The target is the antitoxin Xre-like helix-turn-helix domain-containing protein from Oceanithermus.

Target sequence: MPLAHTGVFGPAPILPLRNRKKDYDARAIAEVLGIPLSTLAPILGVDSSTLSRNSATPKIRKRAAELERILRMLEELYGDLDYAVAWLKTPSTRWSEEGSLSAIELMAKEPWGMKLVYQTVANLYRGEPET

Starting binder sequence: STIINVKLSSGEIIQVRVTHDQLYRAIRLIFNAVDDDDFDDYPEMRRMARAARRILRHLERNEPLTAEDIRDASKLFSKFYPYIRPLLQ

Computed backbone of the complex, before any changes:
Amino acid sequence: MPLAHTGVFGPAPILPLRNRKKDYDARAIAEVLGIPLSTLAPILGVDSSTLSRNSATPKIRKRAAELERILRMLEELYGDLDYAVAWLKTPSTRWSEEGSLSAIELMAKEPWGMKLVYQTVANLYRGEPET
Amino acid sequence: STIINVKLSSGEIIQVRVTHDQLYRAIRLIFNAVDDDDFDDYPEMRRMARAARRILRHLERNEPLTAEDIRDASKLFSKFYPYIRPLLQ
Repeated sequence: MPLAHTGVFGPAPILPLRNRKKDYDARAIAEVLGIPLSTLAPILGVDSSTLSRNSATPKIRKRAAELERILRMLEELYGDLDYAVAWLKTPSTRWSEEGSLSAIELMAKEPWGMKLVYQTVANLYRGEPET
Repeated sequence: STIINVKLSSGEIIQVRVTHDQLYRAIRLIFNAVDDDDFDDYPEMRRMARAARRILRHLERNEPLTAEDIRDASKLFSKFYPYIRPLLQ
């Protein structure tokens, strides 16, 4: 069943993914997700050393923004950021035939993984059934 | 309806019967996942995006699928099966 979107339009709380200059902060993102930077780096499309030195490139901003949209939809859908993160970390057959991968692991493993996760979460957010 | 051969990760080949709508939705899901300027350095992704676009164009125009379309759909379904499986129920 679709969950009711509140319909209230106003500034939603900003997820704690950015530094004081409003740039995405890789360490903040990793902390929210409960993963090391070495796992976050491929999710953002870069290697670990690049992510440690500079998290403000356009490529990183684009992927971090998409990840933020995923987290926001899940947080709105389920009402809890910790639950949204747990959802992303739970292995499921929607991410692999054997159910061995979580959404986080798919995103780290495959360049197209985040777009598939985004499409799944967006469908849930619109209230389409999961099957 | 169309029959698409899908090779599972186990190596097993199954046949999936799909309606026009199911095929369109599955290929569109795949196209949206692989068609991105960030993938310019991934020739396989570009090939998949081109194949998906061609199939979608034929479906949108109600044109018959070619043998090339069917072979490409089989490859795409095989690679993306877990993600399109819910669309094929």

Every structure here is a computed model, and every binding outcome is a prediction from those models rather than a measurement.

## Trial 1: H58K

Carrying H58K, the binder is predicted to bind like the starting design, which remains the reference that trials are judged against. Position 58 lies in the binder's second helix, and neither histidine nor lysine makes steady contact with the target there, which probably explains the indifference.

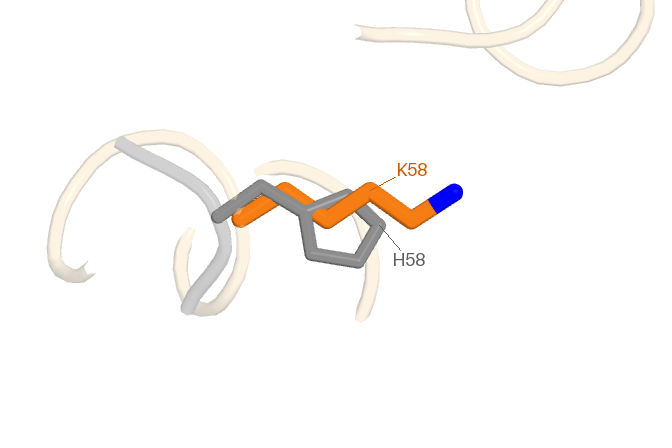
H58K is shown with no target residue near enough to draw, in the close-up colours of gray for the old side chain, orange for the new and blue for the target. Each close-up shows one of several predicted models, with close polar atoms joined by dashes; the text follows the consensus of the predictions, so the two can differ.

## Trial 2: Y81R and P82H

This trial tries Y81R and P82H, and modelled binding drops. In the binder's third helix, R81 turns a glancing contact with target E97 into a salt bridge. P82 rested against target S96 and E97, while H82 spreads along the loop from T93 to E97 and hydrogen-bonds to its backbone. However, binder L8 loses its contact with E97, and binder S9 and R85 lose hydrogen bonds to that loop's backbone. The new contacts may come at the expense of better ones.

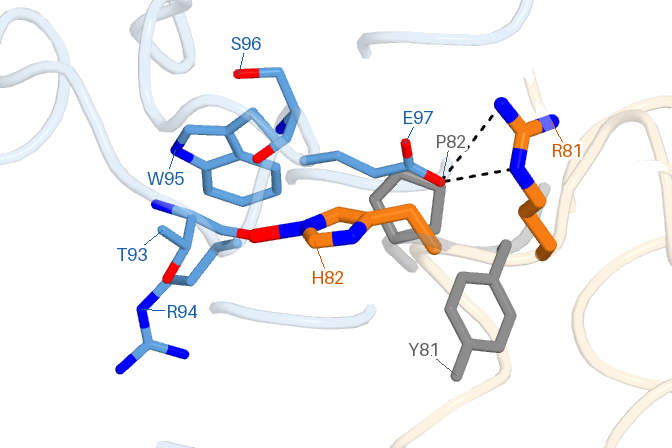
Y81R and P82H are shown with target T93, R94, W95, S96 and E97.

## Trial 3: L29K and Y83F

With L29K and Y83F, the modelled complex seems about as tightly bound, and the reference stays. In the first helix, L29 met target L116 and made a backbone hydrogen bond to Q119, which K29 only grazes. Y83 lay against target W95, L106, W112 and L116 and hydrogen-bonded to the W95 backbone, whereas F83 touches L116 and Q119. The lost contacts do not explain the even result, and one swap could be masking the other.

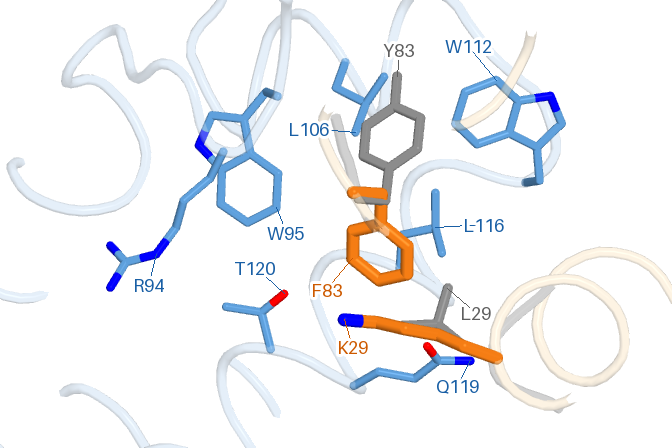
L29K and Y83F are shown with target residues including W95, L106, W112, L116 and Q119.

## Trial 4: A33Y and D38G

One would expect the variant with A33Y and D38G to bind more weakly than the reference. In the first helix, Y33 keeps alanine's contact with target L116 and reaches K115, to which binder N32 gains a backbone hydrogen bond. But binder L29 and F80 lose L116, and Y83 loses target L106, as though the ring wedges the surfaces apart. In the following loop, G38 gives up aspartate's salt bridge with target K62, so either swap could be responsible.

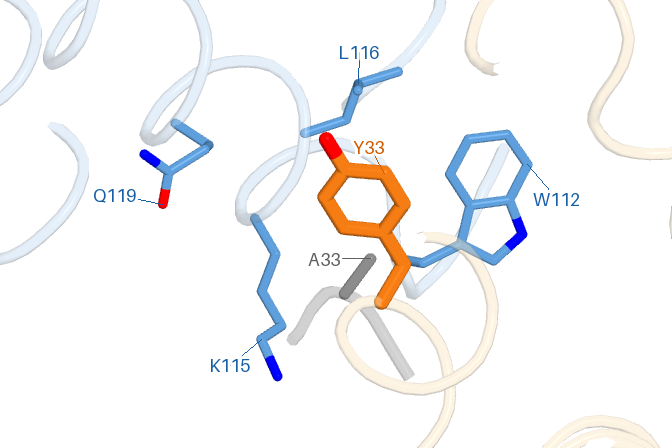
A33Y is shown with target W112, K115, L116 and Q119.

## Trial 5: A33I and P82S

Carrying A33I and P82S, the binder is predicted to bind worse than the reference. I33 touches target W112 as well as L116, and S82 stays against target S96 while hydrogen-bonding to the E97 backbone. Binder L29, F80 and Y83 lose the same hydrophobic contacts as with A33Y. The repetition suggests that position 33 has little spare room, although losing the rigid proline may also matter.

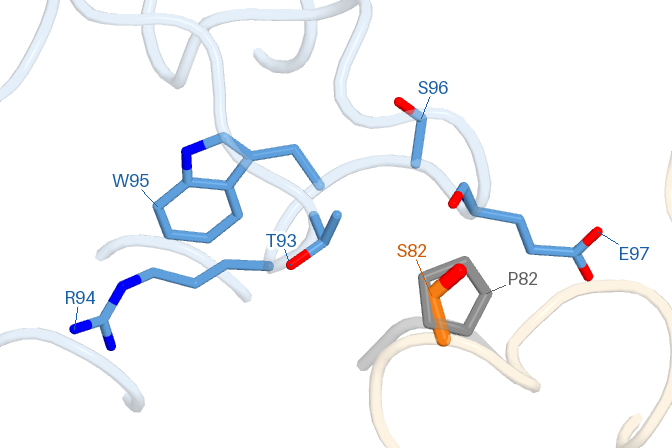
P82S is shown with the target loop from T93 to E97.

## Trial 6: A33D and F80I

Here the swaps are A33D and F80I, and predicted binding drops sharply. The variant finds no reliable placement on the target, so its contacts cannot be read. In the reference, A33 touches target L116, and F80, in the third helix, covers W112 and L116. Putting a charge against leucine and removing an aromatic ring are both plausible costs.

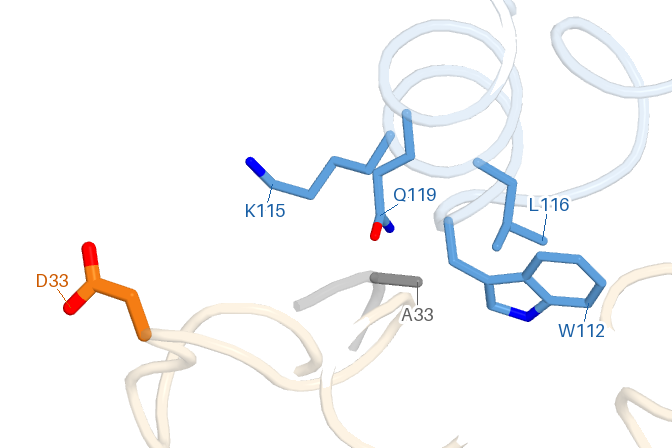
A33D is shown laid onto the reference pose, with target W112, K115, L116 and Q119.

## Trial 7: D36N and D38S

With D36N and D38S, the modelled complex seems more loosely bound. Both swaps remove negative charge from the binder loop after the first helix. D36 formed salt bridges with target K62 and K115, but N36 merely rests against K115. S38 loses the bridge to K62 and only brushes target K59, K62 and R63. Binder F39 picks up target R63, yet this basic patch appears to need some acidic partners.

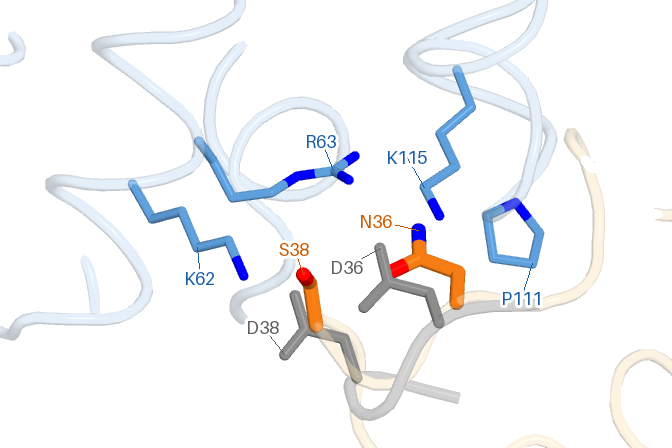
D36N and D38S are shown with target K62, R63, P111 and K115.

## Trial 8: M45R and F80E

One would expect the variant with M45R and F80E to bind far more weakly than the reference. Its position on the target is too uncertain to interpret. M45, in the second helix, and F80 both lie against target W112 in the reference, with F80 also covering L116. Charged replacements would be costly to shield from water on this hydrophobic surface, though the two effects cannot be separated.

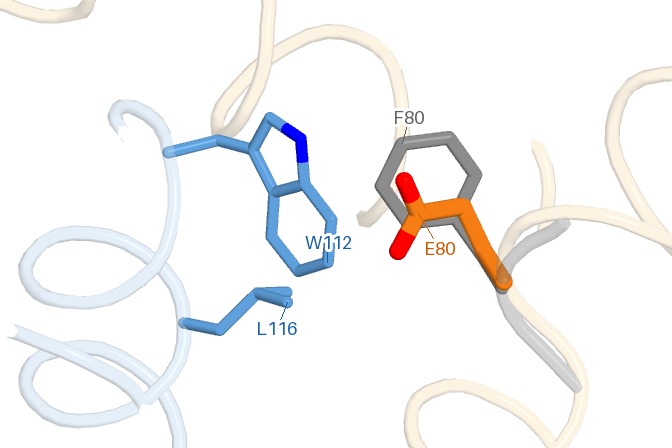
F80E is shown laid onto the reference pose, with target W112 and L116.

## Trial 9: F39I and Y83F

Carrying F39I and Y83F, the binder is predicted to bind better, and it becomes the reference. In the acidic loop, I39 keeps phenylalanine's contact with target P111 but releases W112. F83 loses the hydrogen bond to the target W95 backbone while staying against W95, L106, W112 and L116. Binder D36 also loses its salt bridge with target K115.

These losses do not explain the gain, and neither swap can claim it alone. Together with trial 3, the result does suggest that the hydroxyl at position 83 is dispensable.

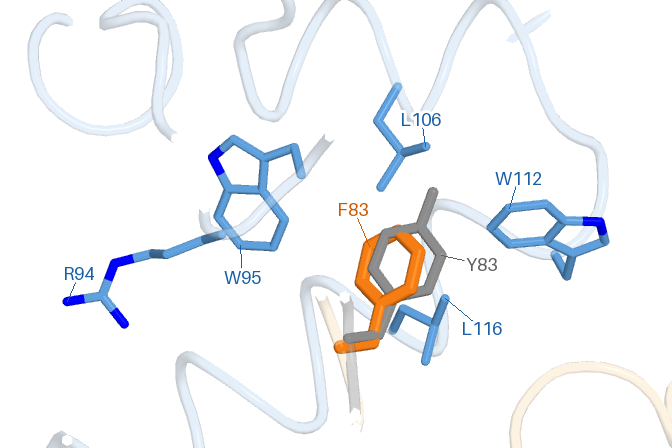
Y83F is shown with target R94, W95, L106, W112 and L116.

## Trial 10: F80L

This trial tries F80L alone, and modelled binding drops. Leucine keeps target L116 but loses W112, and a new contact between binder E44 and W112 does not make up for it. Because the swap is isolated, it carries a clear lesson: being hydrophobic is not enough here. The reach and flat face of phenylalanine probably let it span both target side chains.

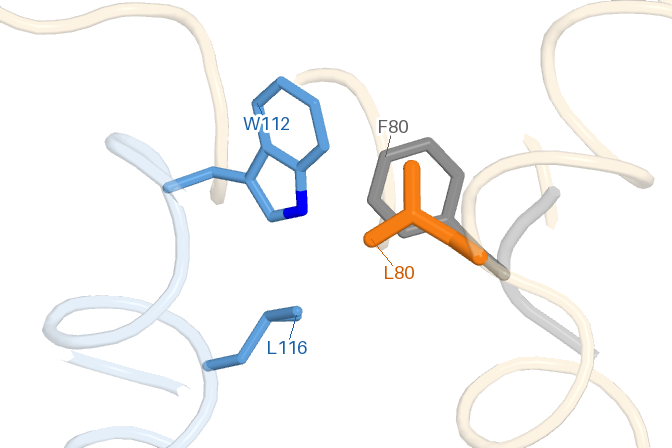
F80L is shown with target W112 and L116.

## Trial 11: D36G and A67E

With D36G and A67E, the modelled complex seems more tightly bound, and both swaps enter the reference. D36 had been forming a salt bridge with target R63 and leaning against K115, whereas G36 only skims K115. Position 67, in the third helix, has no steady target contact before or after. The contacts offer no explanation. Glycine might ease the loop's turn, or glutamate might act indirectly, but D36 is evidently not essential in this setting.

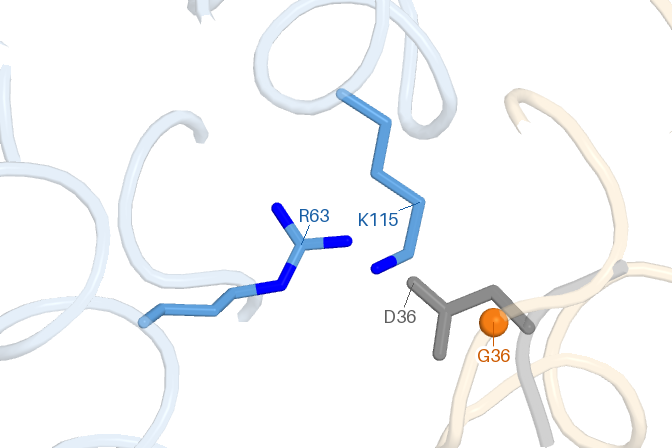
D36G is shown with target R63 and K115.

## Trial 12: S9P and S74N

One would expect the variant with S9P and S74N to bind more weakly than the reference. S9, in the loop after the binder's first strand, hydrogen-bonds to target E97 through both backbone and side chain, and also to E98. Proline has neither a backbone NH nor a hydroxyl to donate, so it simply rests against these glutamates. Binder L8 loses E97, although R85 gains a salt bridge with it. Position 74, in the third helix, makes no steady contact either way, leaving S9P the likelier cause.

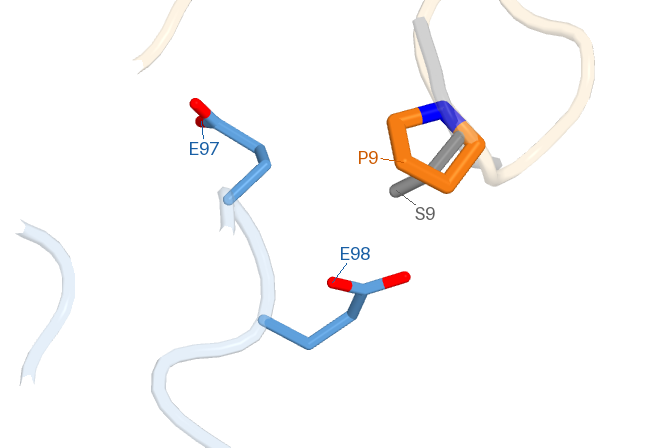
S9P is shown with target E97 and E98.

## Trial 13: L29F and P82V

Carrying L29F and P82V, the binder is predicted to bind worse than the reference. L29 now only grazes target L116 and Q119, while F29 settles against both and makes a backbone hydrogen bond to Q119. V82 adds target R94 and W95 to proline's contacts, but binder Y81 loses target E97. Broader contact again fails to help. Proline may hold a useful local shape, though no trial replaces it alone.

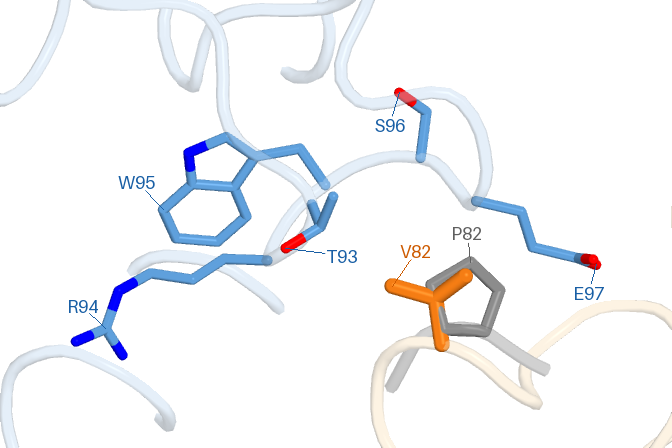
P82V is shown with the target loop from T93 to E97.

## Trial 14: L29F and I30M

Here the swaps are L29F and I30M, and predicted binding falls steeply. F29 makes the same new contacts with target L116 and Q119, and its neighbour at position 30 has no steady target contact as either residue. Binder S9 loses its hydrogen bond to target E98, which seems too little to explain the fall. Methionine might disturb the binder's own packing, but the contacts cannot show that.

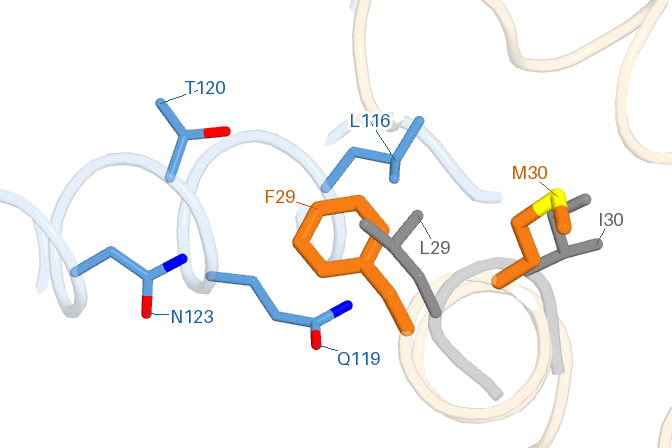
L29F and I30M are shown with target L116, Q119, T120 and N123.

## Trial 15: S9P and Y42D

With S9P and Y42D, the modelled complex seems much more loosely bound. P9 again forfeits the hydrogen bonds to target E97 and E98, and binder L8 loses E97. Y42, in the loop before the second helix, lay against target P111, which D42 scarcely reaches.

The acidic loop also shifts. Binder D40 replaces D41 in a salt bridge with target K59, and binder D38 moves from K59 to K62, close to the like charge of target E66. The larger fall than in trial 12 hints that Y42D adds a cost of its own.

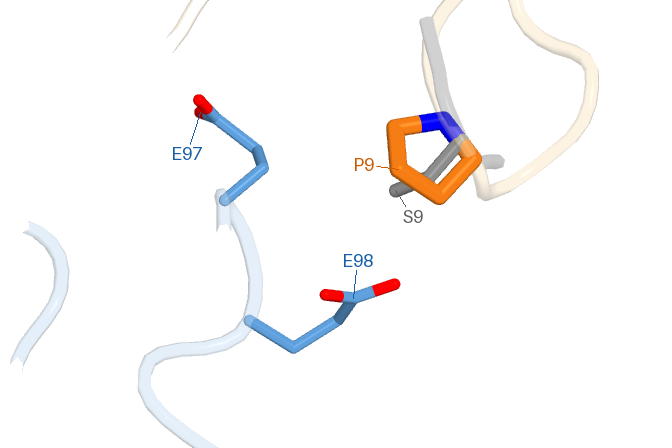
S9P is shown with target E97 and E98.

## Trial 16: F80H and Y81F

One would expect the variant with F80H and Y81F to bind far more weakly than the reference. H80 keeps target W112 but loses L116, the reverse of what leucine did. F81, lacking tyrosine's hydroxyl, retains only a faint contact with target E97. Both swaps may contribute, but the result fits the idea that position 80 must cover W112 and L116 together.

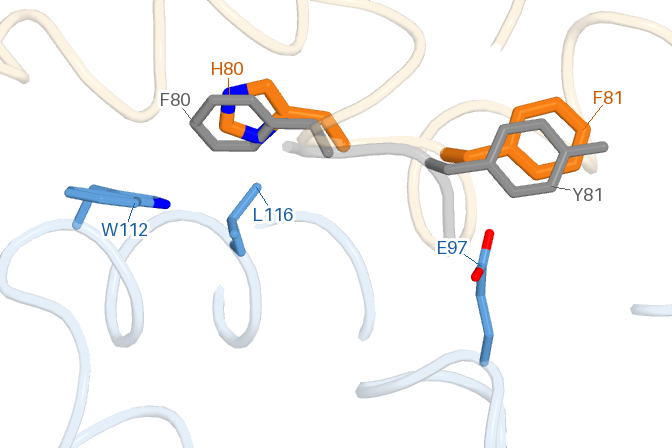
F80H and Y81F are shown with target E97, W112 and L116.

## Trial 17: N32Y

Carrying N32Y, the binder is predicted to bind better, and it becomes the reference. N32, in the first helix, only brushed target K115 and Q119. Y32 lies against K115 and hydrogen-bonds to it through the binder backbone. Binder D35 gains a backbone hydrogen bond to K115 too, and P82 picks up target W95. The gain belongs to this swap alone. The ring probably supports the lysine's long hydrocarbon stem, holding its charged tip near the backbone carbonyls.

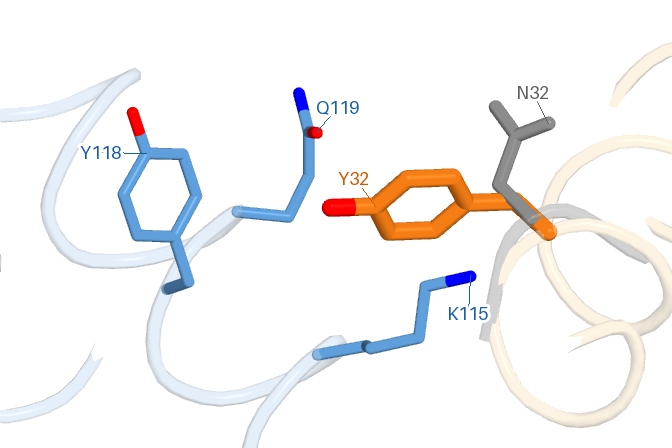
N32Y is shown with target K115, Y118 and Q119.

## Trial 18: D38R and M45F

The swaps here are D38R and M45F, and predicted binding drops sharply, with no dependable model of the complex. In the reference, D38 forms salt bridges with target K59 and R63, so arginine would likely replace attraction with repulsion. M45 fits against target P111 and W112, where a rigid ring may be harder to accommodate. Either swap could be responsible.

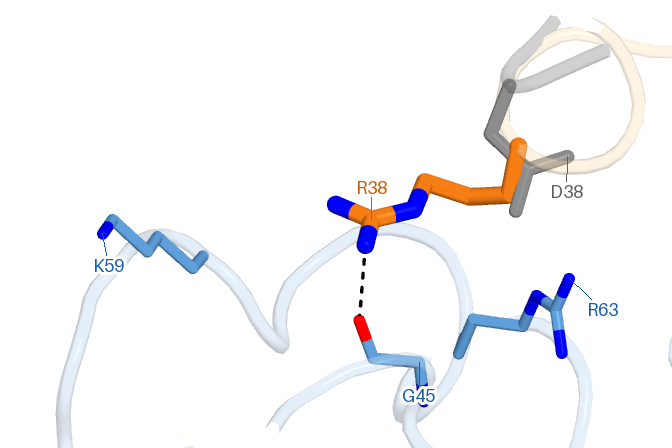
D38R is shown with target G45, K59 and R63.

## What the target wants

The best design is the one from trial 17, carrying N32Y, D36G, F39I, A67E and Y83F. It is predicted to bind far better than the starting design, and its interface is modelled with confidence.

Final binder sequence: STIINVKLSSGEIIQVRVTHDQLYRAIRLIFYAVDGDDIDDYPEMRRMARAARRILRHLERNEPLTEEDIRDASKLFSKFYPFIRPLLQ

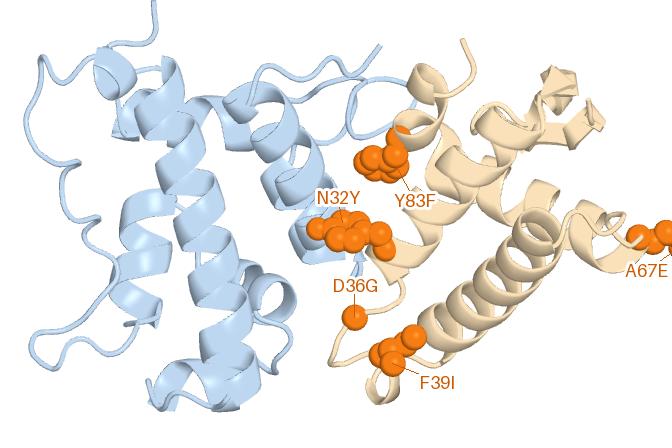
The final complex is shown with the target in pale blue, the binder in pale orange and the side chains that differ from the start as orange spheres.

The predictions favor a close hydrophobic fit over target W95, L106, P111, W112 and L116. On the binder, that means phenylalanine at 80, an aromatic ring at 83, a small alanine at 33, and support from V34, Y42 and M45. Around this core, they favor tyrosine at 32 against target K115, and aspartates at 37, 38 and 41 facing target K59, K62 and R63. The target loop from T93 to E98 is best served by hydrogen-bond donors at binder positions 9 and 85, with L8, Y81 and P82 resting alongside.

They weigh against charge in the hydrophobic patch, bulk at 33, proline at 9, and replacing F80, P82 or D38. Apart from F80L, these warnings rest on paired swaps and are correspondingly less certain. Added contacts are a poor guide on their own, since several variants gain them locally while loosening the predicted fit elsewhere.